# An antibody Fv against a Bacillales putative phosphoesterase

A lysine on one of the target's loops sits against a phenylalanine and a glutamate of the starting antibody, while its backbone hydrogen-bonds to CDR-H2. The target is the putative phosphoesterase SAMN04488137_0998 from Bacillales, and the sequence may cover just one domain. All structures and binding effects here come from computation, so experiments could tell a different story.

Target sequence: MNYGIAIFPSTDLKDKINSYRKRYDPHYSIIDPHITLKDPFVASDSEINEIVSYIENVAKTSPPIKIHISRVSSFHPVNNVIYLKVNNTEELSSLHEKLYEGPLQHEHPYNFVPHLTLAQKLSDVEHADVLERLKMVEAEYEETVHEFHLLKRDEESDRWNIYKTFTLGKEA

Starting Fv: VH: QVQLQQPGAELVMPGASVKLSCKASGYTFTRRFMHWVKQRPGEGLEWIGEIFPESGRTNDNQKFKGKATLTVDKSSSTAYMQLSSLTSEDSAVYYCARASLYGLGGETIDYWGQGTSVTVSS VL: DIQMTQSPSSLSASLGGKVTITCKASQDIVRNLAWYQHKPGKGPRLLIHYANTLEPGIPSRFSGSGSGRDYSFSISNLEPVDIATYYCLQSFSPATFGAGTKLELK

This is the structural model for those sequences.
Amino acid sequence: MNYGIAIFPSTDLKDKINSYRKRYDPHYSIIDPHITLKDPFVASDSEINEIVSYIENVAKTSPPIKIHISRVSSFHPVNNVIYLKVNNTEELSSLHEKLYEGPLQHEHPYNFVPHLTLAQKLSDVEHADVLERLKMVEAEYEETVHEFHLLKRDEESDRWNIYKTFTLGKEA
Amino acid sequence: QVQLQQPGAELVMPGASVKLSCKASGYTFTRRFMHWVKQRPGEGLEWIGEIFPESGRTNDNQKFKGKATLTVDKSSSTAYMQLSSLTSEDSAVYYCARASLYGLGGETIDYWGQGTSVTVSS
Amino acid sequence: DIQMTQSPSSLSASLGGKVTITCKASQDIVRNLAWYQHKPGKGPRLLIHYANTLEPGIPSRFSGSGSGRDYSFSISNLEPVDIATYYCLQSFSPATFGAGTKLELK
């Protein structure tokens, strides 16, 4: 069974992001706007109980997370993905690292680049055109989130649904 | 239950064009990219391009620009690839293949048709 | 385009043995790497996506690993049904296959 761990932003921010994703992101219908904290991994039904207990402990000892968006950016030329750049704060980085420890000790990504995708799967020509349009979007924004989610992929619908929500603890 | 139905073989003349079909069933056709892949006899797999059926948007391998044109018919859940100005270099098996739909990780190809063998004869 | 260098081009191994195949990308592909099995007369079959995630129904004797530019794929406890050609595919931008590895039994 495929699981992943992500932050969902507020409804207002999700709605704004989705106004672009409807047109530019083929994944619009299978997952909400999100910041990925842990890449997809496989776990059995018996393994997931230990994983949930571990995540509960991580959440209790982790402060709320500030989502601070500074600008629209792109991974071009490495990848034709356009995104809202999320500042990688100490709190966000620490949460990410803890989600690769213990029963979640999977291959750690080389760099953690927190972001909210606006567009992906673009050709080079489309990327240039869409990036010019999206650069005009005022992106400076911040909010604080108090939860993050363990998601489970439904193989029939391809949708990523919330399996469990975890409440972040006290501010550090 | 997912099926990508392709004709088994096409025999075509040099200089002509051919339009290869790929009829999809068992999933929502418009939600997934459709890929096309070429394999010449005794050679490896070569990516031609992909099309998003909902919008008709394509991402193409520059090597096949002017050679391959990807289209879809949403009402019949059918993807098409037209090959133009055929030469012996175009004799190959051509696969259609469905993209995975994997919102948290790298998208790839998760289901393949059986391929159409195109022979360009003199 | 991202170039994929797959090694070896062919290999022979004994039943019950282990083989390892590698793919090296010309740039970081951030684990956007899949492994396929291809048998004559059939379409390719996805075995592993995202470098190390086994597809449903694929036996656990298949495995993948790697990050950055360097990826590997292994089959342990080789069975006769594993005779095939194996390909890596990067899907980071745009899609590119490795040249393939033909697996034969000794």
């Amino acid at each position: 069974m495929n699981y992943g761990i992500a932050i969902f932003p507020s409804t207002d921010l999700k709605d704004k992001i989705n106004s672009y994703r409807k047109r530019y992101d083929p994944h619009y219908s299978i997952i909400d706007p999100h910041i990925t904290l842990k890449d997809p991994f496989v776990a059995s039904d018996s393994e997931i109980n230990e994983i949930v207990s571990y995540i509960e402990n991580v959440a209790k000892t982790s402060p709320p997370i500030k989502i601070h968006i500074s600008r629209v950016s792109s991974f071009h030329p490495v990848n034709n993905v356009i995104y809202l750049k999320v500042n990688n704060t100490e709190e966000l980085s620490s949460l990410h690292e803890k989600l690769y420890e213990g029963p979640l000790q999977h291959e750690h990504p080389y760099n953690f680049v927190p972001h909210l995708t606006l567009a992906q799967k673009l050709s080079d020509v489309e990327h240039a055109d869409v990036l010019e349009r999206l650069k005009m979007v005022e992106a400076e924004y911040e909010e604080t989130v108090h939860e993050f989610h363990l998601l489970k992929r439904d193989e029939e619908s391809d949708r990523w649904n919330i399996y469990k929500t975890f409440t972040l603890g006290k501010e550090a | 239950q997912v099926q990508l139905q392709q004709p088994g073989a096409e025999l075509v003349m040099p200089g002509a064009s051919v339009k290869l079909s790929c009829k999809a069933s068992g999933y929502t056709f418009t939600r997934r990219f459709m890929h096309w892949v070429k394999q010449r006899p005794g050679e490896g797999l070569e990516w031609i391009g992909e099309i998003f059926p909902e919008s008709g948007r394509t991402n193409d391998n520059q090597k096949f620009k002017g050679k391959a044109t990807l289209t879809v018919d949403k009402s019949s859940s059918t993807a098409y690839m037209q090959l133009s100005s055929l030469t012996s270099e175009d004799s190959a098996v051509y696969y259609c293949a469905r993209a995975s739909l994997y919102g948290l990780g790298g998208e790839t190809i998760d289901y393949w048709g059986q391929g159409t063998s195109v022979t360009v004869s003199s | 385009d991202i170039q994929m260098t797959q090694s070896p081009s062919s290999l022979s191994a004994s039943l019950g043995g282990k083989v390892t195949i590698t793919c090296k990308a010309s740039q970081d592909i951030v684990r956007n790497l899949a492994w396929y099995q291809h048998k004559p007369g059939k379409g390719p079959r996805l075995l592993i996506h995202y470098a190390n995630t086994l597809e449903p129904g694929i036996p656990s004797r298949f495995s993948g690993s790697g990050s950055g530019r360097d990826y590997s794929f292994s089959i342990s406890n080789l069975e006769p049904v594993d005779i095939a050609t194996y390909y890596c595919l990067q899907s980071f931008s745009p899609a590119t296959f490795g040249a393939g590895t033909k697996l034969e039994l000794k």

Antibody residues are marked HC (heavy chain) or LC (light chain), and unmarked residues belong to the target. Numbering is sequential along each chain and follows no antibody scheme.

The lysine is K121. Elsewhere, CDR-H3 lies among H27, I30, I31, H34 and W160, and the light chain meets the loops carrying D39, P40, V78 and N79. Each variant is built from, and compared with, the best design so far.

## CDR-L2 and CDR-H3

LC Y50F, in CDR-L2, is predicted to be strongly beneficial and is carried forward. The tyrosine rests against D39 and P40 and hydrogen-bonds to D39, whereas phenylalanine keeps only the packing. The contacts alone do not explain the gain, though the hydroxyl may cost more to bury than its bond repays.

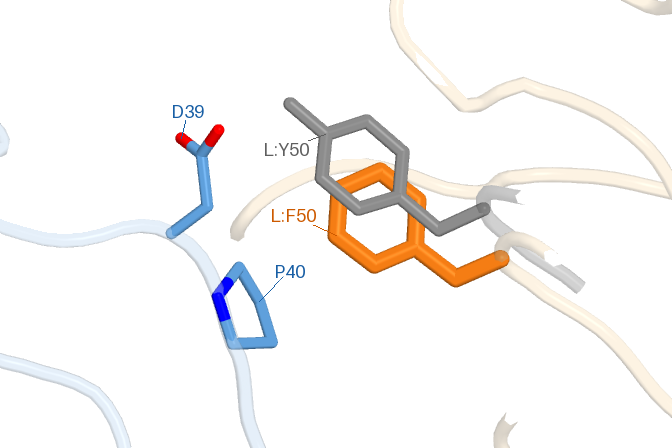
LC Y50F beside D39 and P40, with the old side chain in gray, the new one in orange and target residues in blue. Only one of the repeated predictions is pictured each time, with dashes for its possible hydrogen bonds; only those that persist from model to model count as bonds in the text.

Combining HC Y102L, HC G103P, HC E107D and LC R31G is predicted to be neutral, so the best design so far stands. The leucine leaves R153 for P40 and W160, the proline nestles among H27, I30, I31 and W160, and the aspartate preserves a hydrogen bond to H27. However, LC G31 gives up the arginine's salt bridge to D39, and HC L101 loses its backbone bond to R153. Gains and losses may cancel.

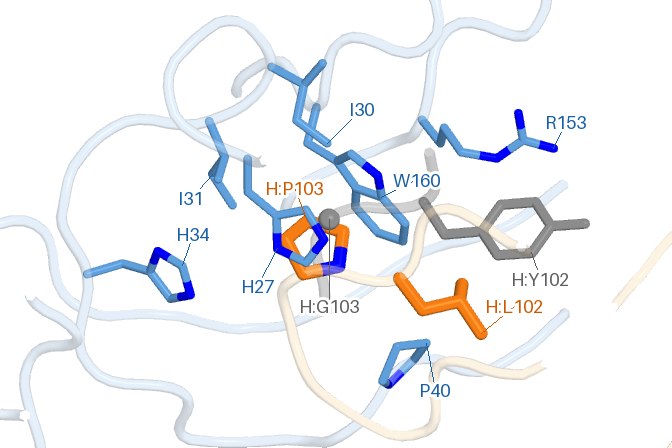
HC G103P and HC Y102L among H27, I30, I31, H34, P40, R153 and W160.

The pair HC G103R and LC F92Y is predicted to be strongly deleterious. Beforehand, the glycine's backbone hydrogen-bonds to H27 and the phenylalanine lies against V78. The variant cannot be placed reliably on the target, and either substitution could be responsible.

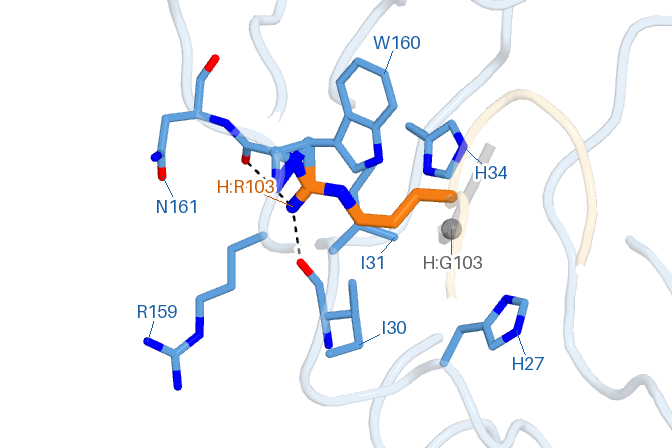
HC G103R with H27, I30, I31, H34 and W160.

## Around the K121, V78 and D39 loops

On its own, HC E50L is predicted to be highly deleterious. The CDR-H2 glutamate forms a salt bridge with K121, and with leucine no dependable binding mode emerges. A hydrocarbon side chain probably leaves the lysine's charge uncompensated in the interface.

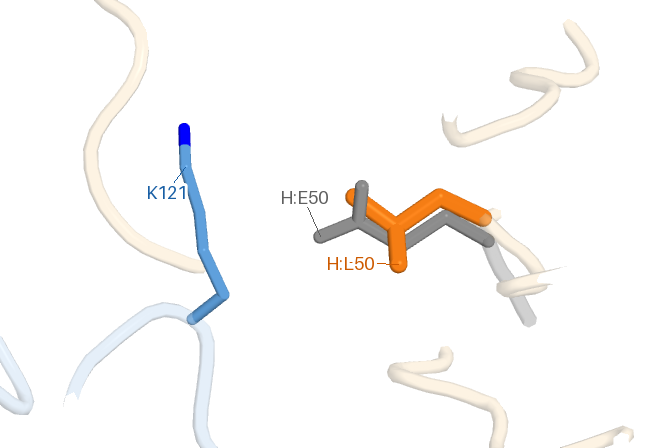
HC E50L next to K121.

A strongly deleterious effect is also predicted for LC F92G in CDR-L3. The ring that covers V78 disappears, and the complex becomes uncertain. Lost hydrophobic contact is a likely cause, perhaps compounded by a floppier loop.

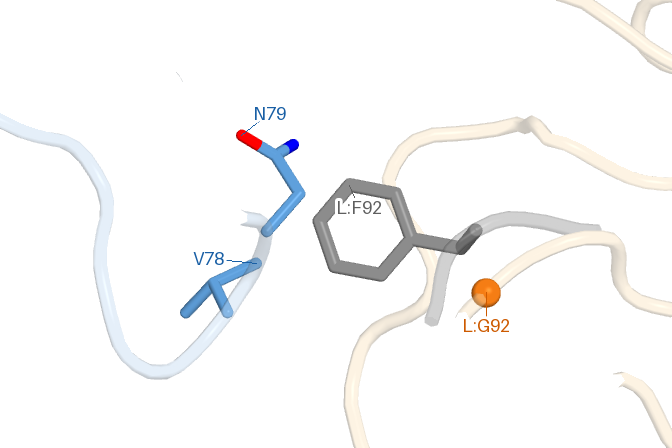
LC F92G beside V78 and N79.

HC F33Q with LC R31H is predicted to be markedly deleterious. HC F33 lies against P26 and K121, which glutamine only grazes. At LC 31, histidine contacts P109 but forfeits the salt bridge to D39 and a hydrogen bond to the backbone of target E107. New packing by HC E107 and LC V30 apparently cannot compensate, and the two substitutions' shares are unknown.

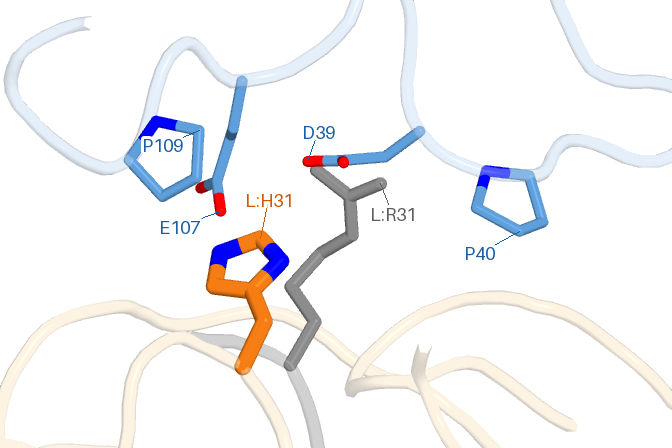
LC R31H with target D39, P40, E107 and P109.

## The R153 and D158 side

Together, HC R32S, HC L101E, HC Y102H and LC S93D are predicted to be severely deleterious. Originally, HC R32 pairs with D158, HC L101 contacts I30, HC Y102 leans on R153 and LC S93 brushes V78. The new arrangement is too uncertain to read. Removing a salt bridge and putting acids near hydrophobic residues are both plausible causes.

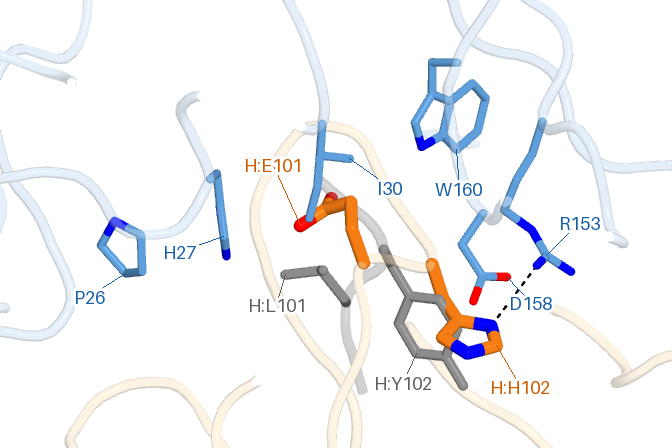
HC L101E and HC Y102H near I30, R153, D158 and W160.

For HC L101D plus the reversion LC F50Y, the prediction is strongly deleterious, again without a trustworthy complex. Aspartate is a poor chemical match for the leucine's partner, I30. However, tyrosine at LC 50 has already compared badly with phenylalanine against D39 and P40, so the acid cannot take all the blame.

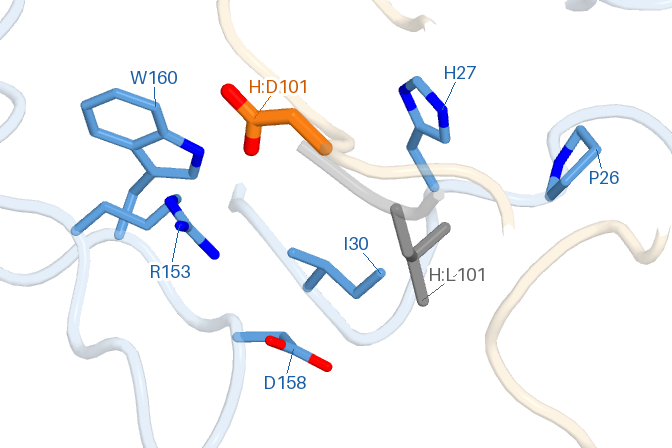
HC L101D near I30, R153, D158 and W160.

## The rim and the CDR-H3 tip

The set HC R31K, HC N59I, LC Q27W and LC S93N is predicted to be beneficial, and all four are kept. HC I59 trades the asparagine's hydrogen bonds to the K121 and S123 backbone for packing along K121, L122 and S123. LC W27 and LC N93 settle against V78, which their predecessors only skim, and the asparagine also contacts N79 and bonds to the backbone of P77 and V78. HC 31 stays peripheral. Fuller coverage of these loops may explain the gain, though no substitution is isolated.

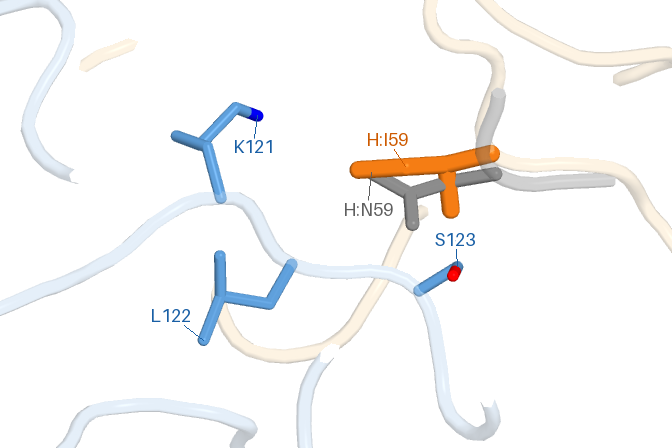
HC N59I along K121, L122 and S123.

HC G103R, now alone, is predicted to be strongly deleterious. The glycine sits in light contact with H27, I30, I31, H34 and W160, and the arginine variant finds no convincing fit. This pocket seems to have room for the compact proline seen earlier, but not for a long, charged side chain.

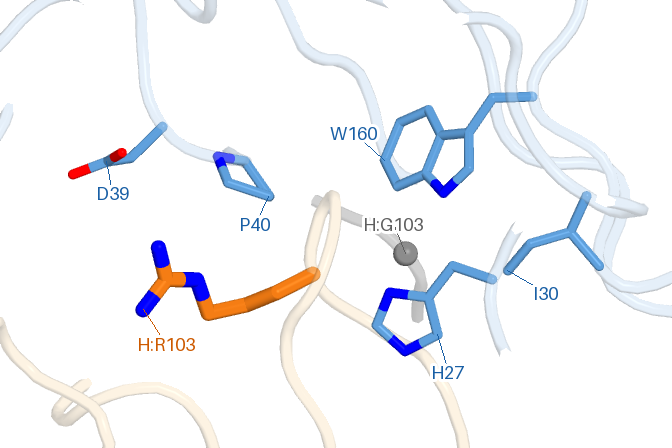
HC G103R laid onto the earlier design's pose, with H27, I30, D39, P40 and W160.

In CDR-L1, LC V30S is predicted to be beneficial and joins the best design so far. Neither valine nor serine touches the target consistently, so the contacts offer no explanation. An effect on loop shape or solvation is conceivable.

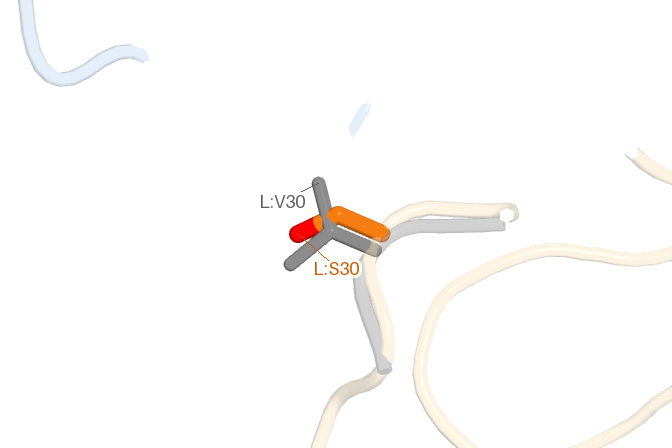
LC V30S, with no target residue close enough to be drawn.

LC F92Y by itself is predicted to be neutral and is not adopted. Both rings lie against V78 and N79, suggesting that the ring matters and the hydroxyl adds little. Although the background has changed, this points to HC G103R as the trouble in their earlier pairing.

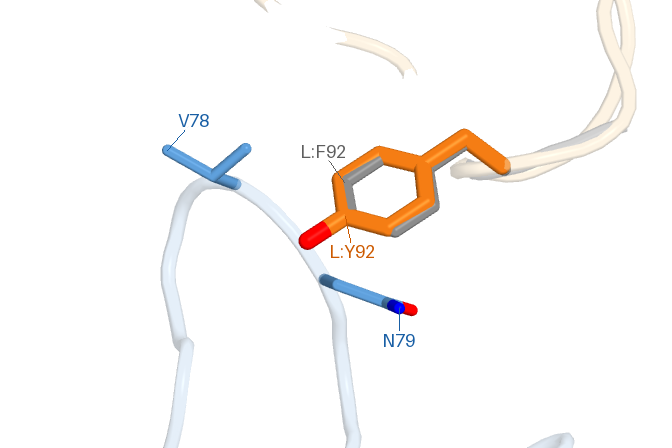
LC F92Y against V78 and N79.

## CDR-H3 and its light-chain neighbors

HC Y102R with HC E107D is predicted to be beneficial, and both are carried forward. Like the tyrosine, the arginine lies against R153 and bonds through its backbone to W160. The shorter acid keeps the hydrogen bond to H27 with less packing, and LC R31 gains contact with target E107. Arginines can stack despite their like charges, but these contacts do not clearly account for the gain or say which substitution provides it.

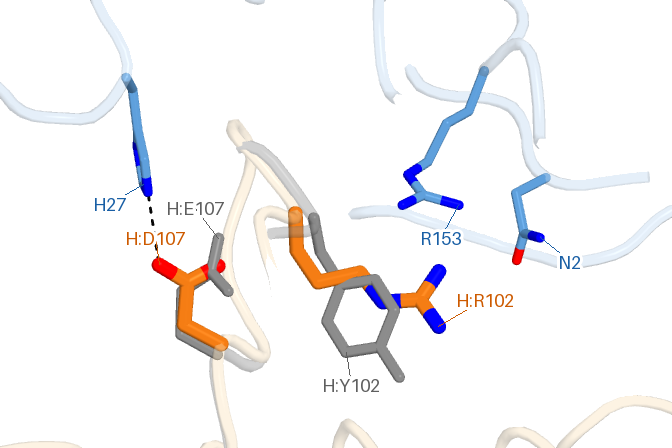
HC Y102R and HC E107D with N2, H27 and R153.

A large deleterious effect is predicted for HC D107N, LC D28L, LC F50W and LC T53V combined. The original residues respectively bond to H27, graze Y110, cover D39 and P40, and contact V42. With no reliable complex to inspect, crowding by tryptophan and loss of the charge beside H27 are only candidate explanations.

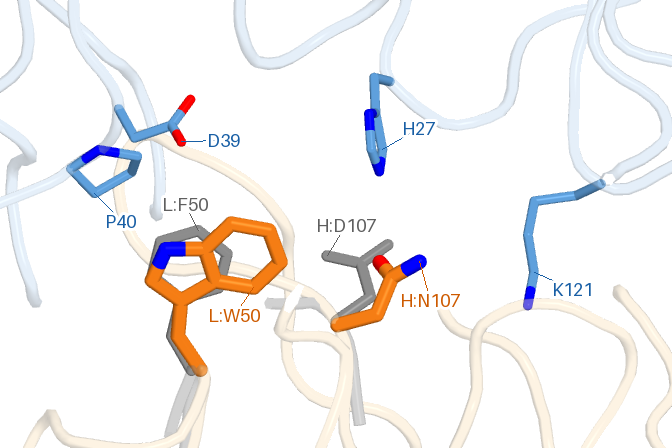
LC F50W and HC D107N laid onto the earlier design's pose, with H27, D39, P40 and K121.

The variant carrying HC L101I, HC G103V, LC R31P and LC T53R is predicted to be strongly deleterious, and its placement is unresolved. It alters the contacts with I30, the H27 pocket, target E107 and V42, in that order. Adjacent branching near the CDR-H3 backbone could distort the loop, but the proline or the bulky arginine might equally be at fault.

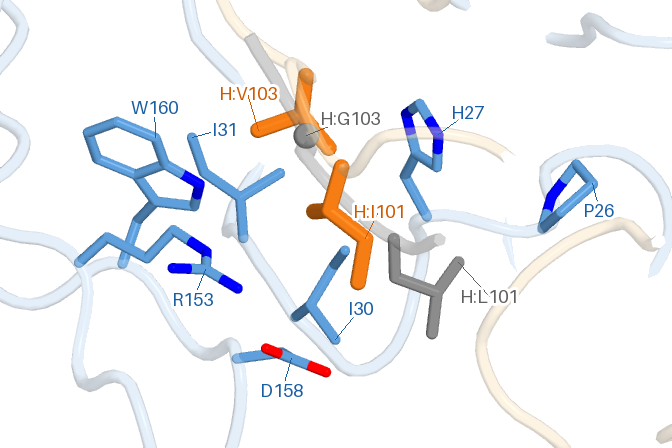
HC G103V and HC L101I near H27, I30, I31, R153 and W160.

HC L104G is predicted to be severely deleterious. The leucine fills a largely hydrophobic recess formed by I31, H34, P40 and W160, and without it the Fv has no well-defined position. This side chain probably anchors CDR-H3.

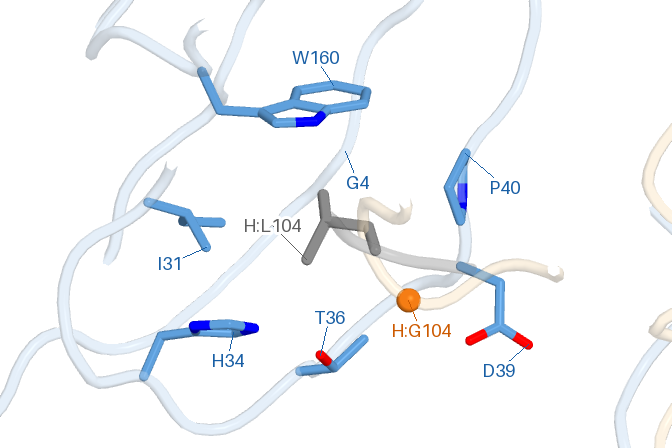
HC L104G with I31, H34, P40 and W160.

Pairing HC R57L with HC G103D is predicted to be strongly deleterious. The arginine forms a salt bridge with E126 and a hydrogen bond to the K121 backbone, while leucine hardly reaches either. The aspartate gains hydrogen bonds to H27 and H34 but brings a charge against I31, and LC S67 loses its packing against target E107. Either substitution could outweigh the new bonds.

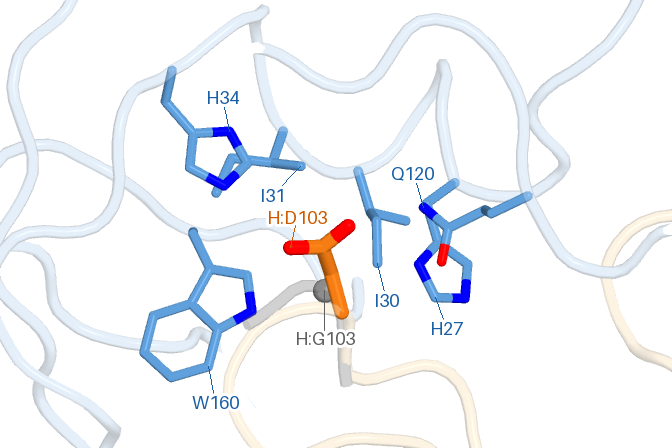
HC G103D among H27, I30, I31, H34, Q120 and W160.

## The whole interface

The best design overall carries HC R31K, HC N59I, HC Y102R, HC E107D, LC Q27W, LC V30S, LC Y50F and LC S93N. It is predicted to bind far better than the starting Fv, with a confidently modelled interface.

Final Fv: VH: QVQLQQPGAELVMPGASVKLSCKASGYTFTKRFMHWVKQRPGEGLEWIGEIFPESGRTIDNQKFKGKATLTVDKSSSTAYMQLSSLTSEDSAVYYCARASLRGLGGDTIDYWGQGTSVTVSS VL: DIQMTQSPSSLSASLGGKVTITCKASWDISRNLAWYQHKPGKGPRLLIHFANTLEPGIPSRFSGSGSGRDYSFSISNLEPVDIATYYCLQSFNPATFGAGTKLELK

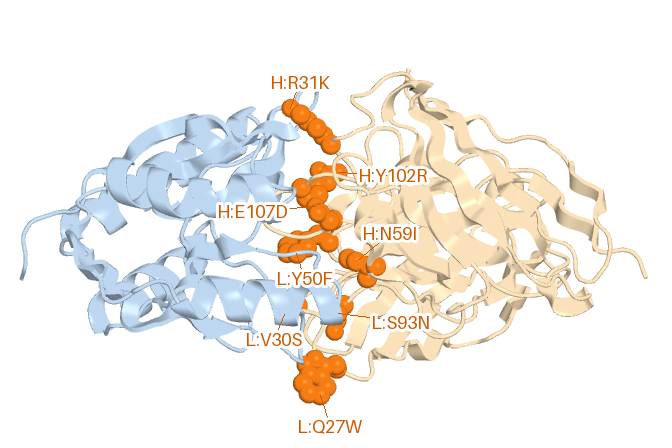
The final complex, with the target in pale blue, the binder in pale orange and side chains that differ from the start as orange spheres.

Single substitutions give the clearest guidance. The predictions favor a hydrophobic anchor at HC 104 in the W160 recess, an acid at HC 50 facing K121, an aromatic ring at LC 92 over V78 and N79, and phenylalanine over tyrosine at LC 50 against D39 and P40. They also prefer serine to valine at LC 30, for unclear reasons.

With less certainty, since the evidence comes from combinations, they favor keeping HC F33 against P26 and K121, HC L101 against I30, and HC R32 and HC R57 paired with D158 and E126. The same caution applies to HC I59 along the K121 loop, LC W27 and LC N93 around V78, HC R102 beside R153 and HC D107 at H27.

The predictions argue against stripping the anchoring side chains, leaving K121 without its acid, or putting arginine at HC 103, where glycine is the safest choice. Acids at HC 101 or HC 103, near I30 and I31, appear only in variants predicted to be strongly deleterious.